# Editing a minibinder against the prophage CPZ-55 integrase

The binder covered a surface of the prophage CPZ-55 integrase made of strands, a helix and neighbouring loops, where aromatic and aliphatic side chains lay among charged ones.

Target sequence, possibly a single domain: MRLTDIAVKSAKPSDKQIKLSDGKGLYLLVHPNGSKYWQAAYRFDGKQKVFSIGTYPSVSLSEARTSLLEMKSLLANGVEVDPLQQKKL

Starting binder, 84 residues: SEELRKKRSLKTQRYIRKRLIEIVKSLKPPPSDRSARRFIDIVVRFLKKMLGKKYGISDSVFDRFRKEMKEIWKKRKEAYDASQ

The predicted pose of the binder on its target:
């Protein structure tokens, strides 16, 4: 189930960090102090990694989604830069 | 070898620059200037994290790419505004 703007704005902190998933590796991290961060989980070179997109509300839900889509496009378009694998695009 | 690593680094830098130009040229008008600059910052920061250390690309190269992309965006926005 994808997040809504209302769900993001109204998310309340808890004693532990909470991850609210938007799907496709994007989530809102809600810190116990009330801070809200957009993070994107991705795989690169066989390793699981996380990229911090920015803080809510400076980065909106729609902006976070746009950033994720571009990240995935970059990952899909020949992430490995090898002379034998670099093709015209 | 050191020569092969340098060659791969330069090839990766050319790839990154080419891809960034495509991304900036594909931005649909008009995002606000602030939104476009923020998006460029995010994308460059992601590429730096993904490829910088792996291919030995200095921070200054990514700083130069960021500035260049913001200049390309500025010219595209000016051309769009003039056509309205």
């Amino acid at each position: 189930m994808r997040l809504t703007d209302i769900a993001v704005k109204s998310a309340k902190p808890s004693d532990k960090q909470i991850k609210l998933s938007d799907g496709k590796g994007l989530y809102l991290l809600v810190h116990p102090n009330g801070s809200k961060y957009w993070q994107a989980a991705y795989r690169f070179d066989g390793k699981q990694k996380v990229f911090s997109i920015g803080t809510y509300p400076s980065v909106s839900l729609s902006e976070a989604r746009t950033s994720l889509l571009e990240m995935k496009s970059l990952l899909a378009n020949g992430v490995e830069v090898d002379p034998l694998q670099q093709k015209k695009l | 070898s050191e020569e092969l690593r340098k060659k791969r680094s330069l090839k990766t830098q050319r790839y990154i620059r080419k891809r960034l130009i495509e991304i900036v040229k594909s931005l649909k008008p008009p995002p606000s200037d602030r939104s476009a600059r923020r998006f460029i910052d995010i994308v460059v920061r992601f590429l730096k994290k993904m490829l910088g250390k792996k291919y030995g690309i200095s921070d200054s190269v990514f700083d130069r790419f960021r500035k260049e992309m913001k200049e390309i965006w500025k010219k595209r926005k000016e051309a769009y505004d003039a056509s309205q």

Structures and effects alike were determined by computation, not by experiment. Each mutant was built on the best design so far, the baseline, and compared with it. Edited residues were always the binder's, and the residues they touched were the target's.

## Mutant 1

Methionine went in place of Leu47, which rested on Leu74 from helix 2, and glutamine in place of loop residue Lys54, which touched Phe44 and formed a salt bridge with Asp45. The edits made for a worse predicted binder. Met47 still met Leu74, but neutral Gln54 only grazed Phe44. The lost salt bridge probably outweighed new contacts elsewhere.

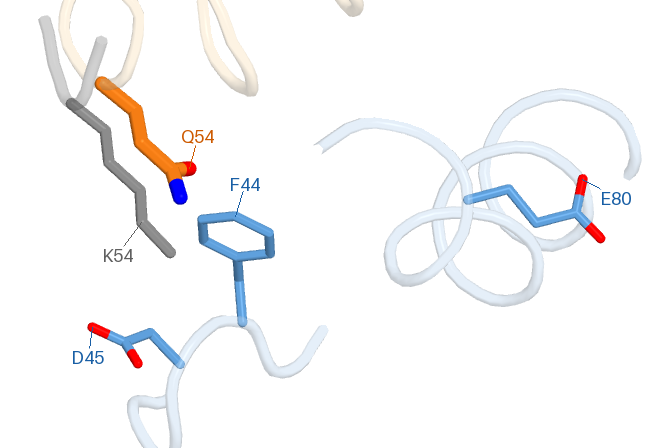
Glutamine in place of Lys54 near target Phe44, Asp45 and Glu80, with the old side chain gray, the new one orange and target residues blue. Here and below, any dashes link polar atoms that lie close in one sampled model; some don't hold up in repeat predictions, and the text doesn't count them.

## Mutant 2

Tyrosine went in place of Leu47, against Leu74, and glutamate in place of helix 2's Leu51, which brushed Phe44. Next to the baseline, this mutant was predicted to bind far worse. No reliable pose emerged, perhaps because polar groups suited these hydrophobic neighbours poorly.

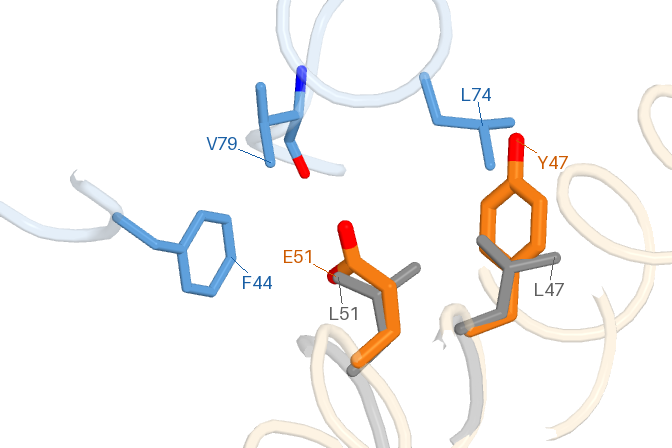
Tyrosine in place of Leu47 and glutamate in place of Leu51, overlaid on the earlier pose, with target Phe44, Leu74 and Val79.

## Mutant 3

Methionine went in place of Lys11 in helix 1, which grazed Val81, and lysine in place of Val43 in helix 2, which grazed Glu70 and Leu74. The pair seemed to hurt modelled binding severely. The binder found no dependable placement; a long, charged side chain may not have fitted at 43.

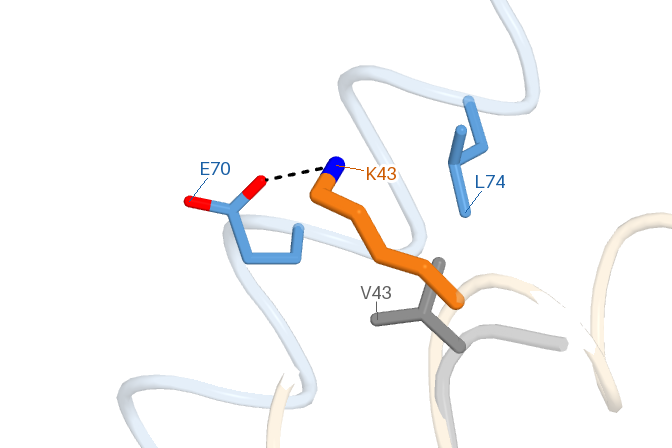
Lysine in place of Val43, with target Glu70 and Leu74.

## Mutant 4

Tyrosine went in place of Thr12 in helix 1, which had no lasting contact, and leucine in place of Phe46 in helix 2, which nestled among Tyr42, Phe51, Met71, Leu74 and Leu75. The mutant showed far poorer predicted binding. Its pose was uncertain, plausibly because leucine underfilled that hydrophobic pocket.

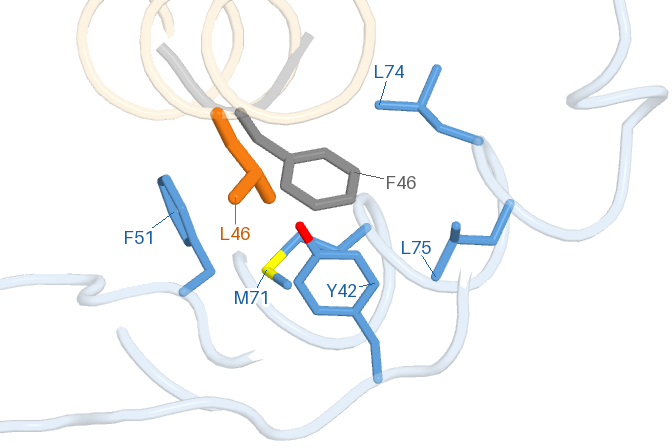
Leucine in place of Phe46, overlaid on the earlier pose, with target Tyr42, Phe51, Met71, Leu74 and Leu75.

## Mutant 5

Leucine went in place of Tyr15 in helix 1, which lay on Val81, and valine in place of Met50 in helix 2, which lay on Phe44 and Leu75. Predicted binding went up, and both edits entered the baseline. Leu15 kept Val81, while Val50 sat against Tyr42 and Phe44; the binder's Arg19 left Leu74. Compact hydrophobic side chains may have fitted more snugly, though neither edit was tested alone.

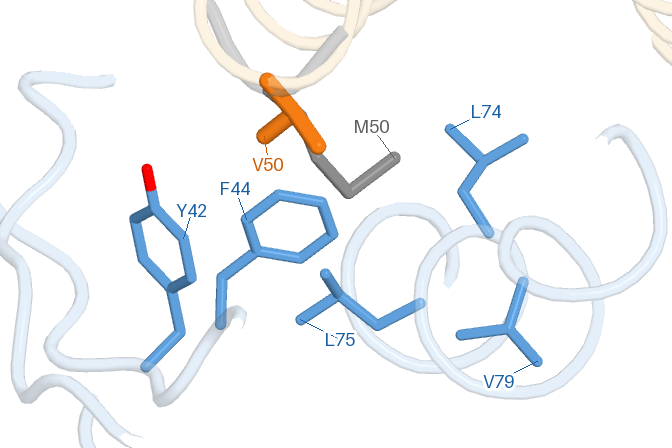
Valine in place of Met50, with target Tyr42, Phe44, Leu74, Leu75 and Val79.

## Mutant 6

Methionine went in place of Arg8 in helix 1, which brushed Leu84, and tyrosine returned in place of Leu15, on Val81. The prediction classed this mutant as affinity-reducing. Met8 reached Gln86, and Tyr15 touched Val81 and Asn77, hydrogen-bonding to the latter's backbone. However, the binder's Phe46 lost Leu74, so the added contacts may have come at the pocket's expense.

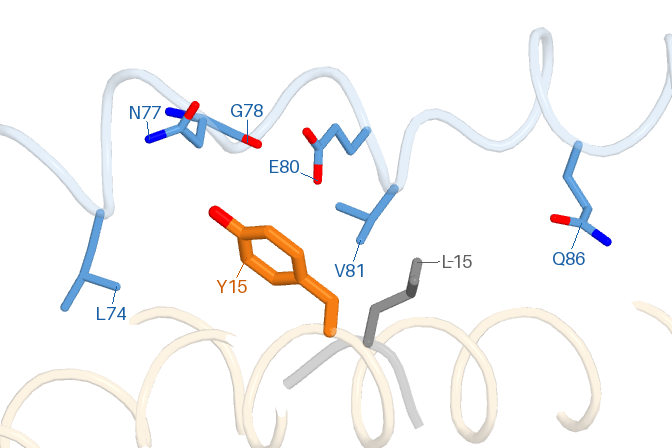
Tyrosine in place of Leu15, with target residues including Asn77, Val81 and Gln86.

## Mutant 7

Methionine went in place of Arg19 in helix 1, which made a salt bridge with Glu70 and a hydrogen bond to Ser73. Isoleucine went in place of Leu51, which skimmed Phe44 and Val81. This made for a much worse predicted binder. Met19 lay on Leu74, Asn77 and Val81, and Ile51 grazed only Val81. Packing apparently could not replace arginine's polar bonds.

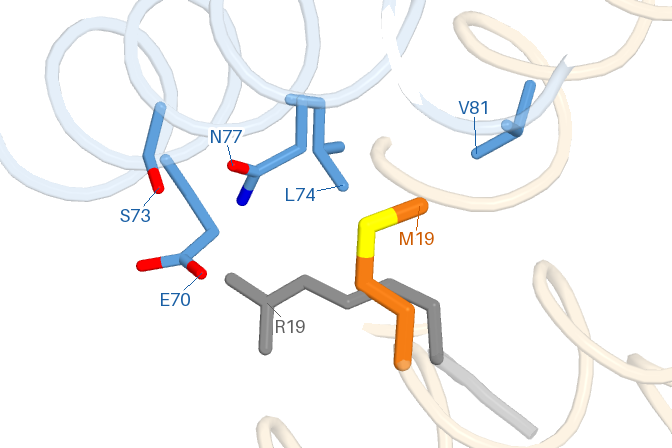
Methionine in place of Arg19, with target Glu70, Ser73, Leu74, Asn77 and Val81.

## Mutant 8

Threonine went in place of Leu15, on Val81, and glutamine in place of Arg45 in helix 2, which leaned on Phe51 and hydrogen-bonded to the backbone of Ser52 and Ile53. This mutant was expected to bind far worse than the baseline. Thr15 merely brushed Val79 and Gln86. Gln45 kept Phe51 but seemed too short to reach the strand's backbone.

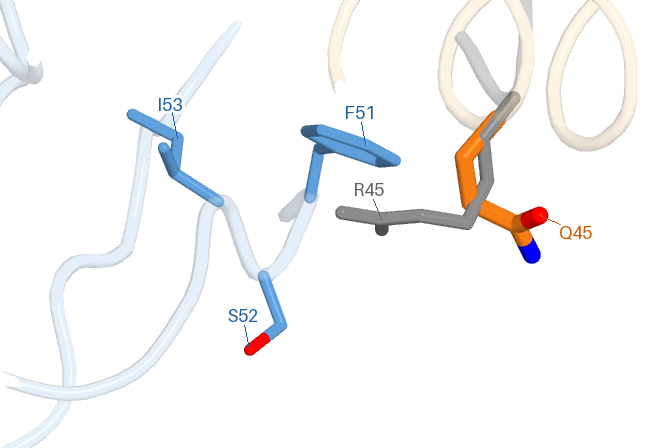
Glutamine in place of Arg45, with target Phe51, Ser52 and Ile53.

## Mutant 9

Aspartate went in place of Val50, against Tyr42 and Phe44, and phenylalanine in place of Lys54, which met Phe44 and Asp45. The edits seemed to hurt predicted binding badly. Asp50 kept its neighbours, hydrogen-bonded to Tyr42 and paired with the target's Lys49, while Phe54 kept only Phe44. The binder's Leu15 lost Val81, and its Phe46 lost Leu74. Burying a carboxylate and giving up Asp45 were both likely costs.

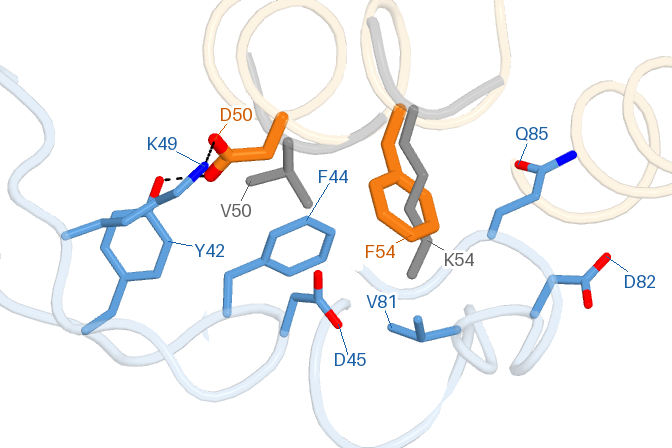
Aspartate in place of Val50 and phenylalanine in place of Lys54, with target residues including Tyr42, Phe44, Asp45 and Lys49.

## Mutant 10

Arginine went in place of Lys11, now resting on Pro83, and glutamate in place of the binder's Lys49 in helix 2, which hydrogen-bonded to the backbone of the target's Val50. The mutant showed better predicted binding and became the baseline. Arg11 formed a salt bridge with Asp82, and Glu49 settled against Phe51. Arginine's longer reach may have helped, but the two edits were not separated.

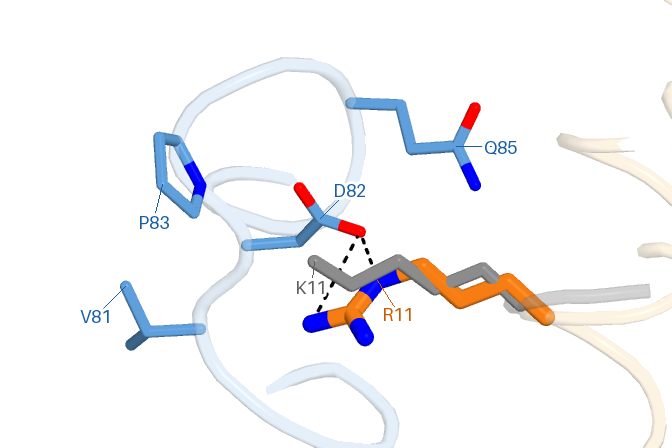
Arginine in place of Lys11, with target Val81, Asp82, Pro83 and Gln85.

## Mutant 11

Phenylalanine went in place of both Ile23, which met Glu70 from helix 1, and Leu51, now touching Leu89. Predicted binding went down. Phe23 stayed on Glu70, and the new ring at 51 met Phe44. The binder's Arg19 and Phe39 both lost Glu70, although Phe39 gained Glu63, and its Arg38 lost Ser58. The extra bulk probably displaced these neighbours.

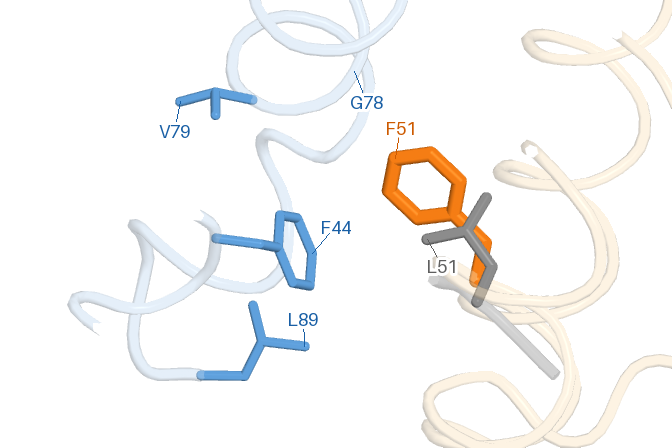
Phenylalanine in place of Leu51, with target Phe44, Gly78, Val79 and Leu89.

## Mutant 12

Leucine went in place of Arg38 in helix 2, which lay along Ser58 and Val59, and phenylalanine in place of Leu47, on Leu74. The mutant was classed as lowering predicted affinity. Leu38 kept only Val59, Phe47 kept Leu74, and the binder's Arg34 gained bonds to Ser58 and Glu63. These contacts did not clearly explain the decline.

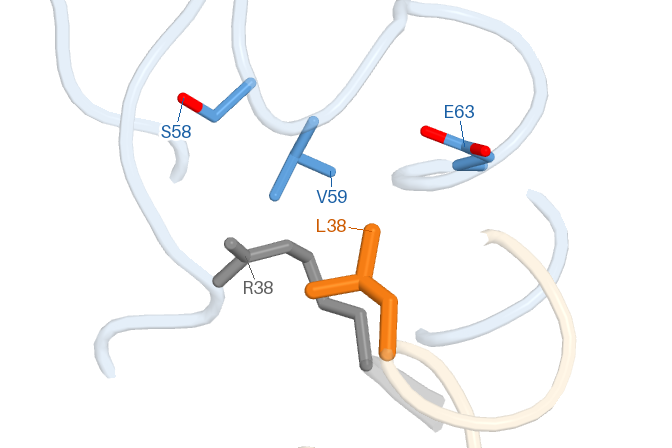
Leucine in place of Arg38, with target Ser58, Val59 and Glu63.

## Mutant 13

Asparagine went in place of Ile42 in helix 2, which rested on Phe51 and Ile53, and tryptophan in place of the pocket residue Phe46. The result was a far worse predicted binder. No trustworthy pose remained. Tryptophan may have overfilled the pocket, and asparagine put a polar group on a hydrophobic patch.

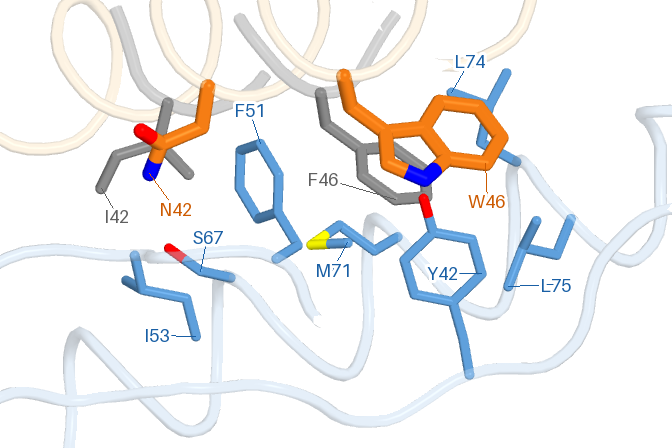
Asparagine in place of Ile42 and tryptophan in place of Phe46, with target residues including Tyr42, Phe51, Ile53 and Met71.

## Mutant 14

Methionine went in place of Ile23, on Glu70, and tyrosine in place of Arg38, on Ser58 and Val59. Beside the baseline, this mutant was modelled as binding much worse. Met23 kept Glu70, and Tyr38, like leucine earlier, kept only Val59. The binder's Leu51 gained Phe44 and its Tyr55 bonded to Asp82, leaving the size of the drop unexplained.

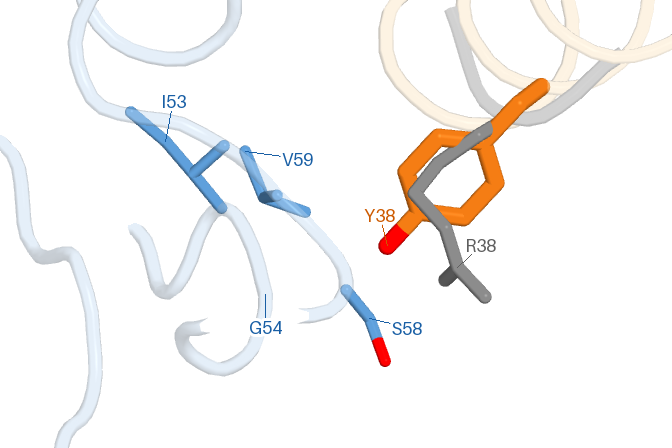
Tyrosine in place of Arg38, with target Ile53, Gly54, Ser58 and Val59.

## Mutant 15

Asparagine went in place of Arg19, which paired with Glu70 and lay on Leu74 and Val79. Leucine went in place of Ser35 in helix 2, which hydrogen-bonded to Glu63. The edits appeared to hurt computed binding greatly. Asn19 only grazed Leu74 and Asn77, and Leu35 touched Glu63 without bonding. Both carboxylates lost a polar partner, which new packing elsewhere apparently could not offset.

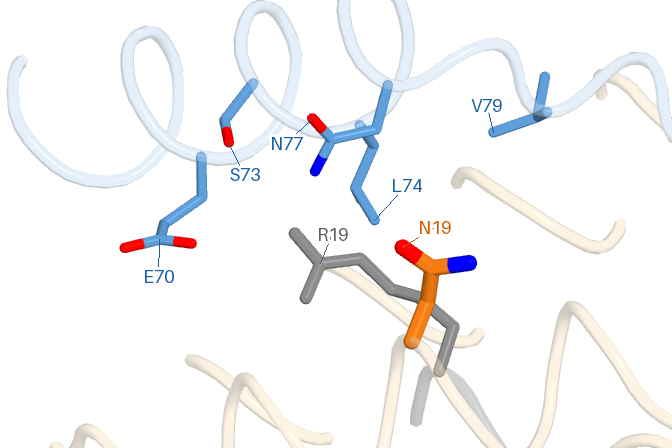
Asparagine in place of Arg19, with target Glu70, Ser73, Leu74, Asn77 and Val79.

## Mutant 16

Methionine went in place of Thr12, still without a stable contact, and leucine again in place of Phe46 in the pocket. The mutant showed much poorer predicted binding. The pose was again unreliable, pointing to the shared leucine, although position 12 had changed both times.

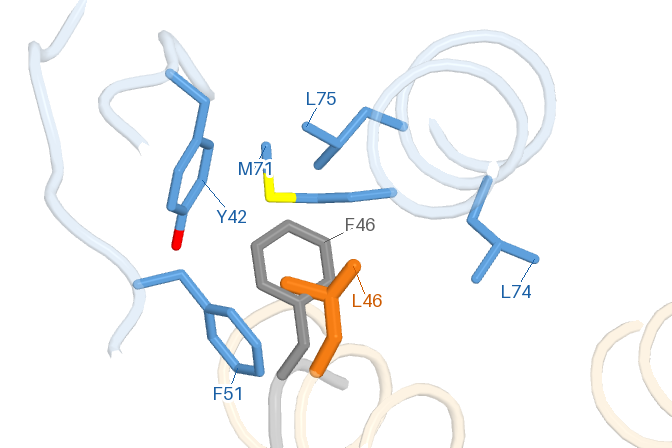
Leucine in place of Phe46, overlaid on the earlier pose, with target Tyr42, Phe51, Met71, Leu74 and Leu75.

## Mutant 17

Lysine went in place of Phe39 in helix 2, which covered Thr66, Ser67 and Glu70, and tyrosine in place of Phe46 in the pocket. Expected binding fell steeply. The binder could not be placed with confidence. Losing a flat ring against the target's helix or burying a hydroxyl could each have been responsible.

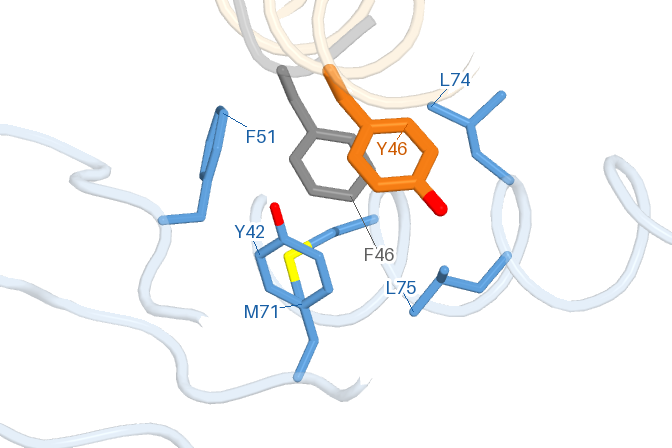
Tyrosine in place of Phe46, with target Tyr42, Phe51, Met71, Leu74 and Leu75.

## Mutant 18

Serine went in place of Arg8, now without a lasting contact, and leucine in place of Arg45, which touched Phe51 and bonded to the backbone of Ser52 and Ile53. The prediction classed this mutant as strongly affinity-reducing. Ser8 also stayed clear of the target. Leu45, like glutamine earlier, kept Phe51 but lost the backbone hydrogen bonds, the likeliest cause.

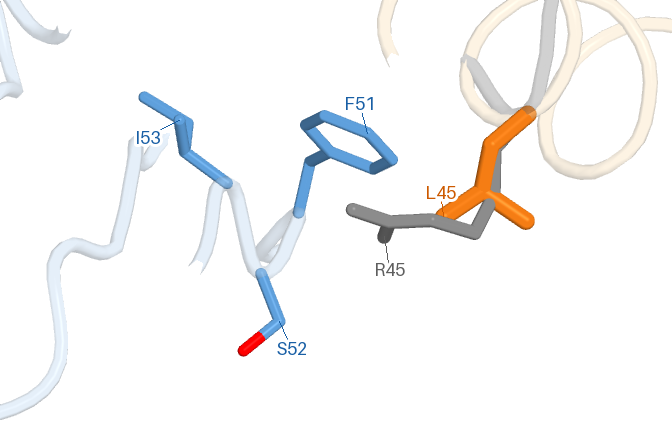
Leucine in place of Arg45, with target Phe51, Ser52 and Ile53.

## Mutant 19

Isoleucine went in place of Phe46 in the pocket, and phenylalanine in place of loop residue Tyr55, which had no persistent contact. The pair made for a far worse predicted binder. No credible pose was found; branched isoleucine probably could not fill the space as the flat ring had.

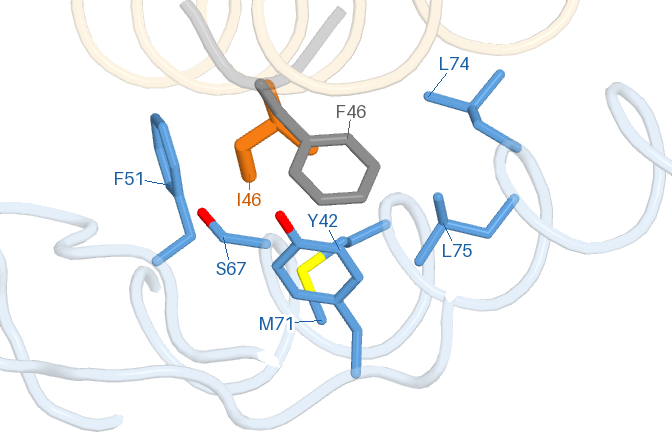
Isoleucine in place of Phe46, with target Tyr42, Phe51, Ser67, Met71, Leu74 and Leu75.

## The best design and what the target favored

Mutant 10 was the best overall, carrying arginine in place of Lys11, leucine in place of Tyr15, glutamate in place of Lys49 and valine in place of Met50. Its interface was modelled with confidence, and it was predicted to bind far better than the start.

Final sequence: SEELRKKRSLRTQRLIRKRLIEIVKSLKPPPSDRSARRFIDIVVRFLKEVLGKKYGISDSVFDRFRKEMKEIWKKRKEAYDASQ

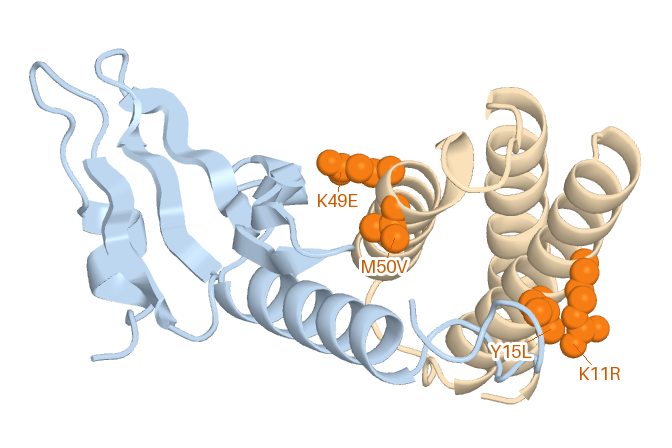
The final complex, with the target pale blue, the binder pale orange and side chains that differ from the start as orange spheres.

Because edits came in pairs, preferences at single positions remained inferences. The predictions most clearly favored phenylalanine at binder position 46, in the target's pocket of Tyr42, Phe51, Met71, Leu74 and Leu75. Every mutant with a smaller, larger or more polar residue there lost its pose. Around it, they favored the binder's Phe39 and Ile42, and compact hydrophobic side chains at 15, 23, 43, 47, 50 and 51.

At the rim, the predictions favored long, basic binder residues: Arg19 for Glu70, Arg45 for the backbone of Ser52 and Ile53, Lys54 for Asp45, Arg11 for Asp82, and Arg38 along Ser58 and Val59. They disfavored adding charge within the hydrophobic patch, crowding its edges with aromatic rings, and trading the rim's salt bridges and hydrogen bonds for packing alone.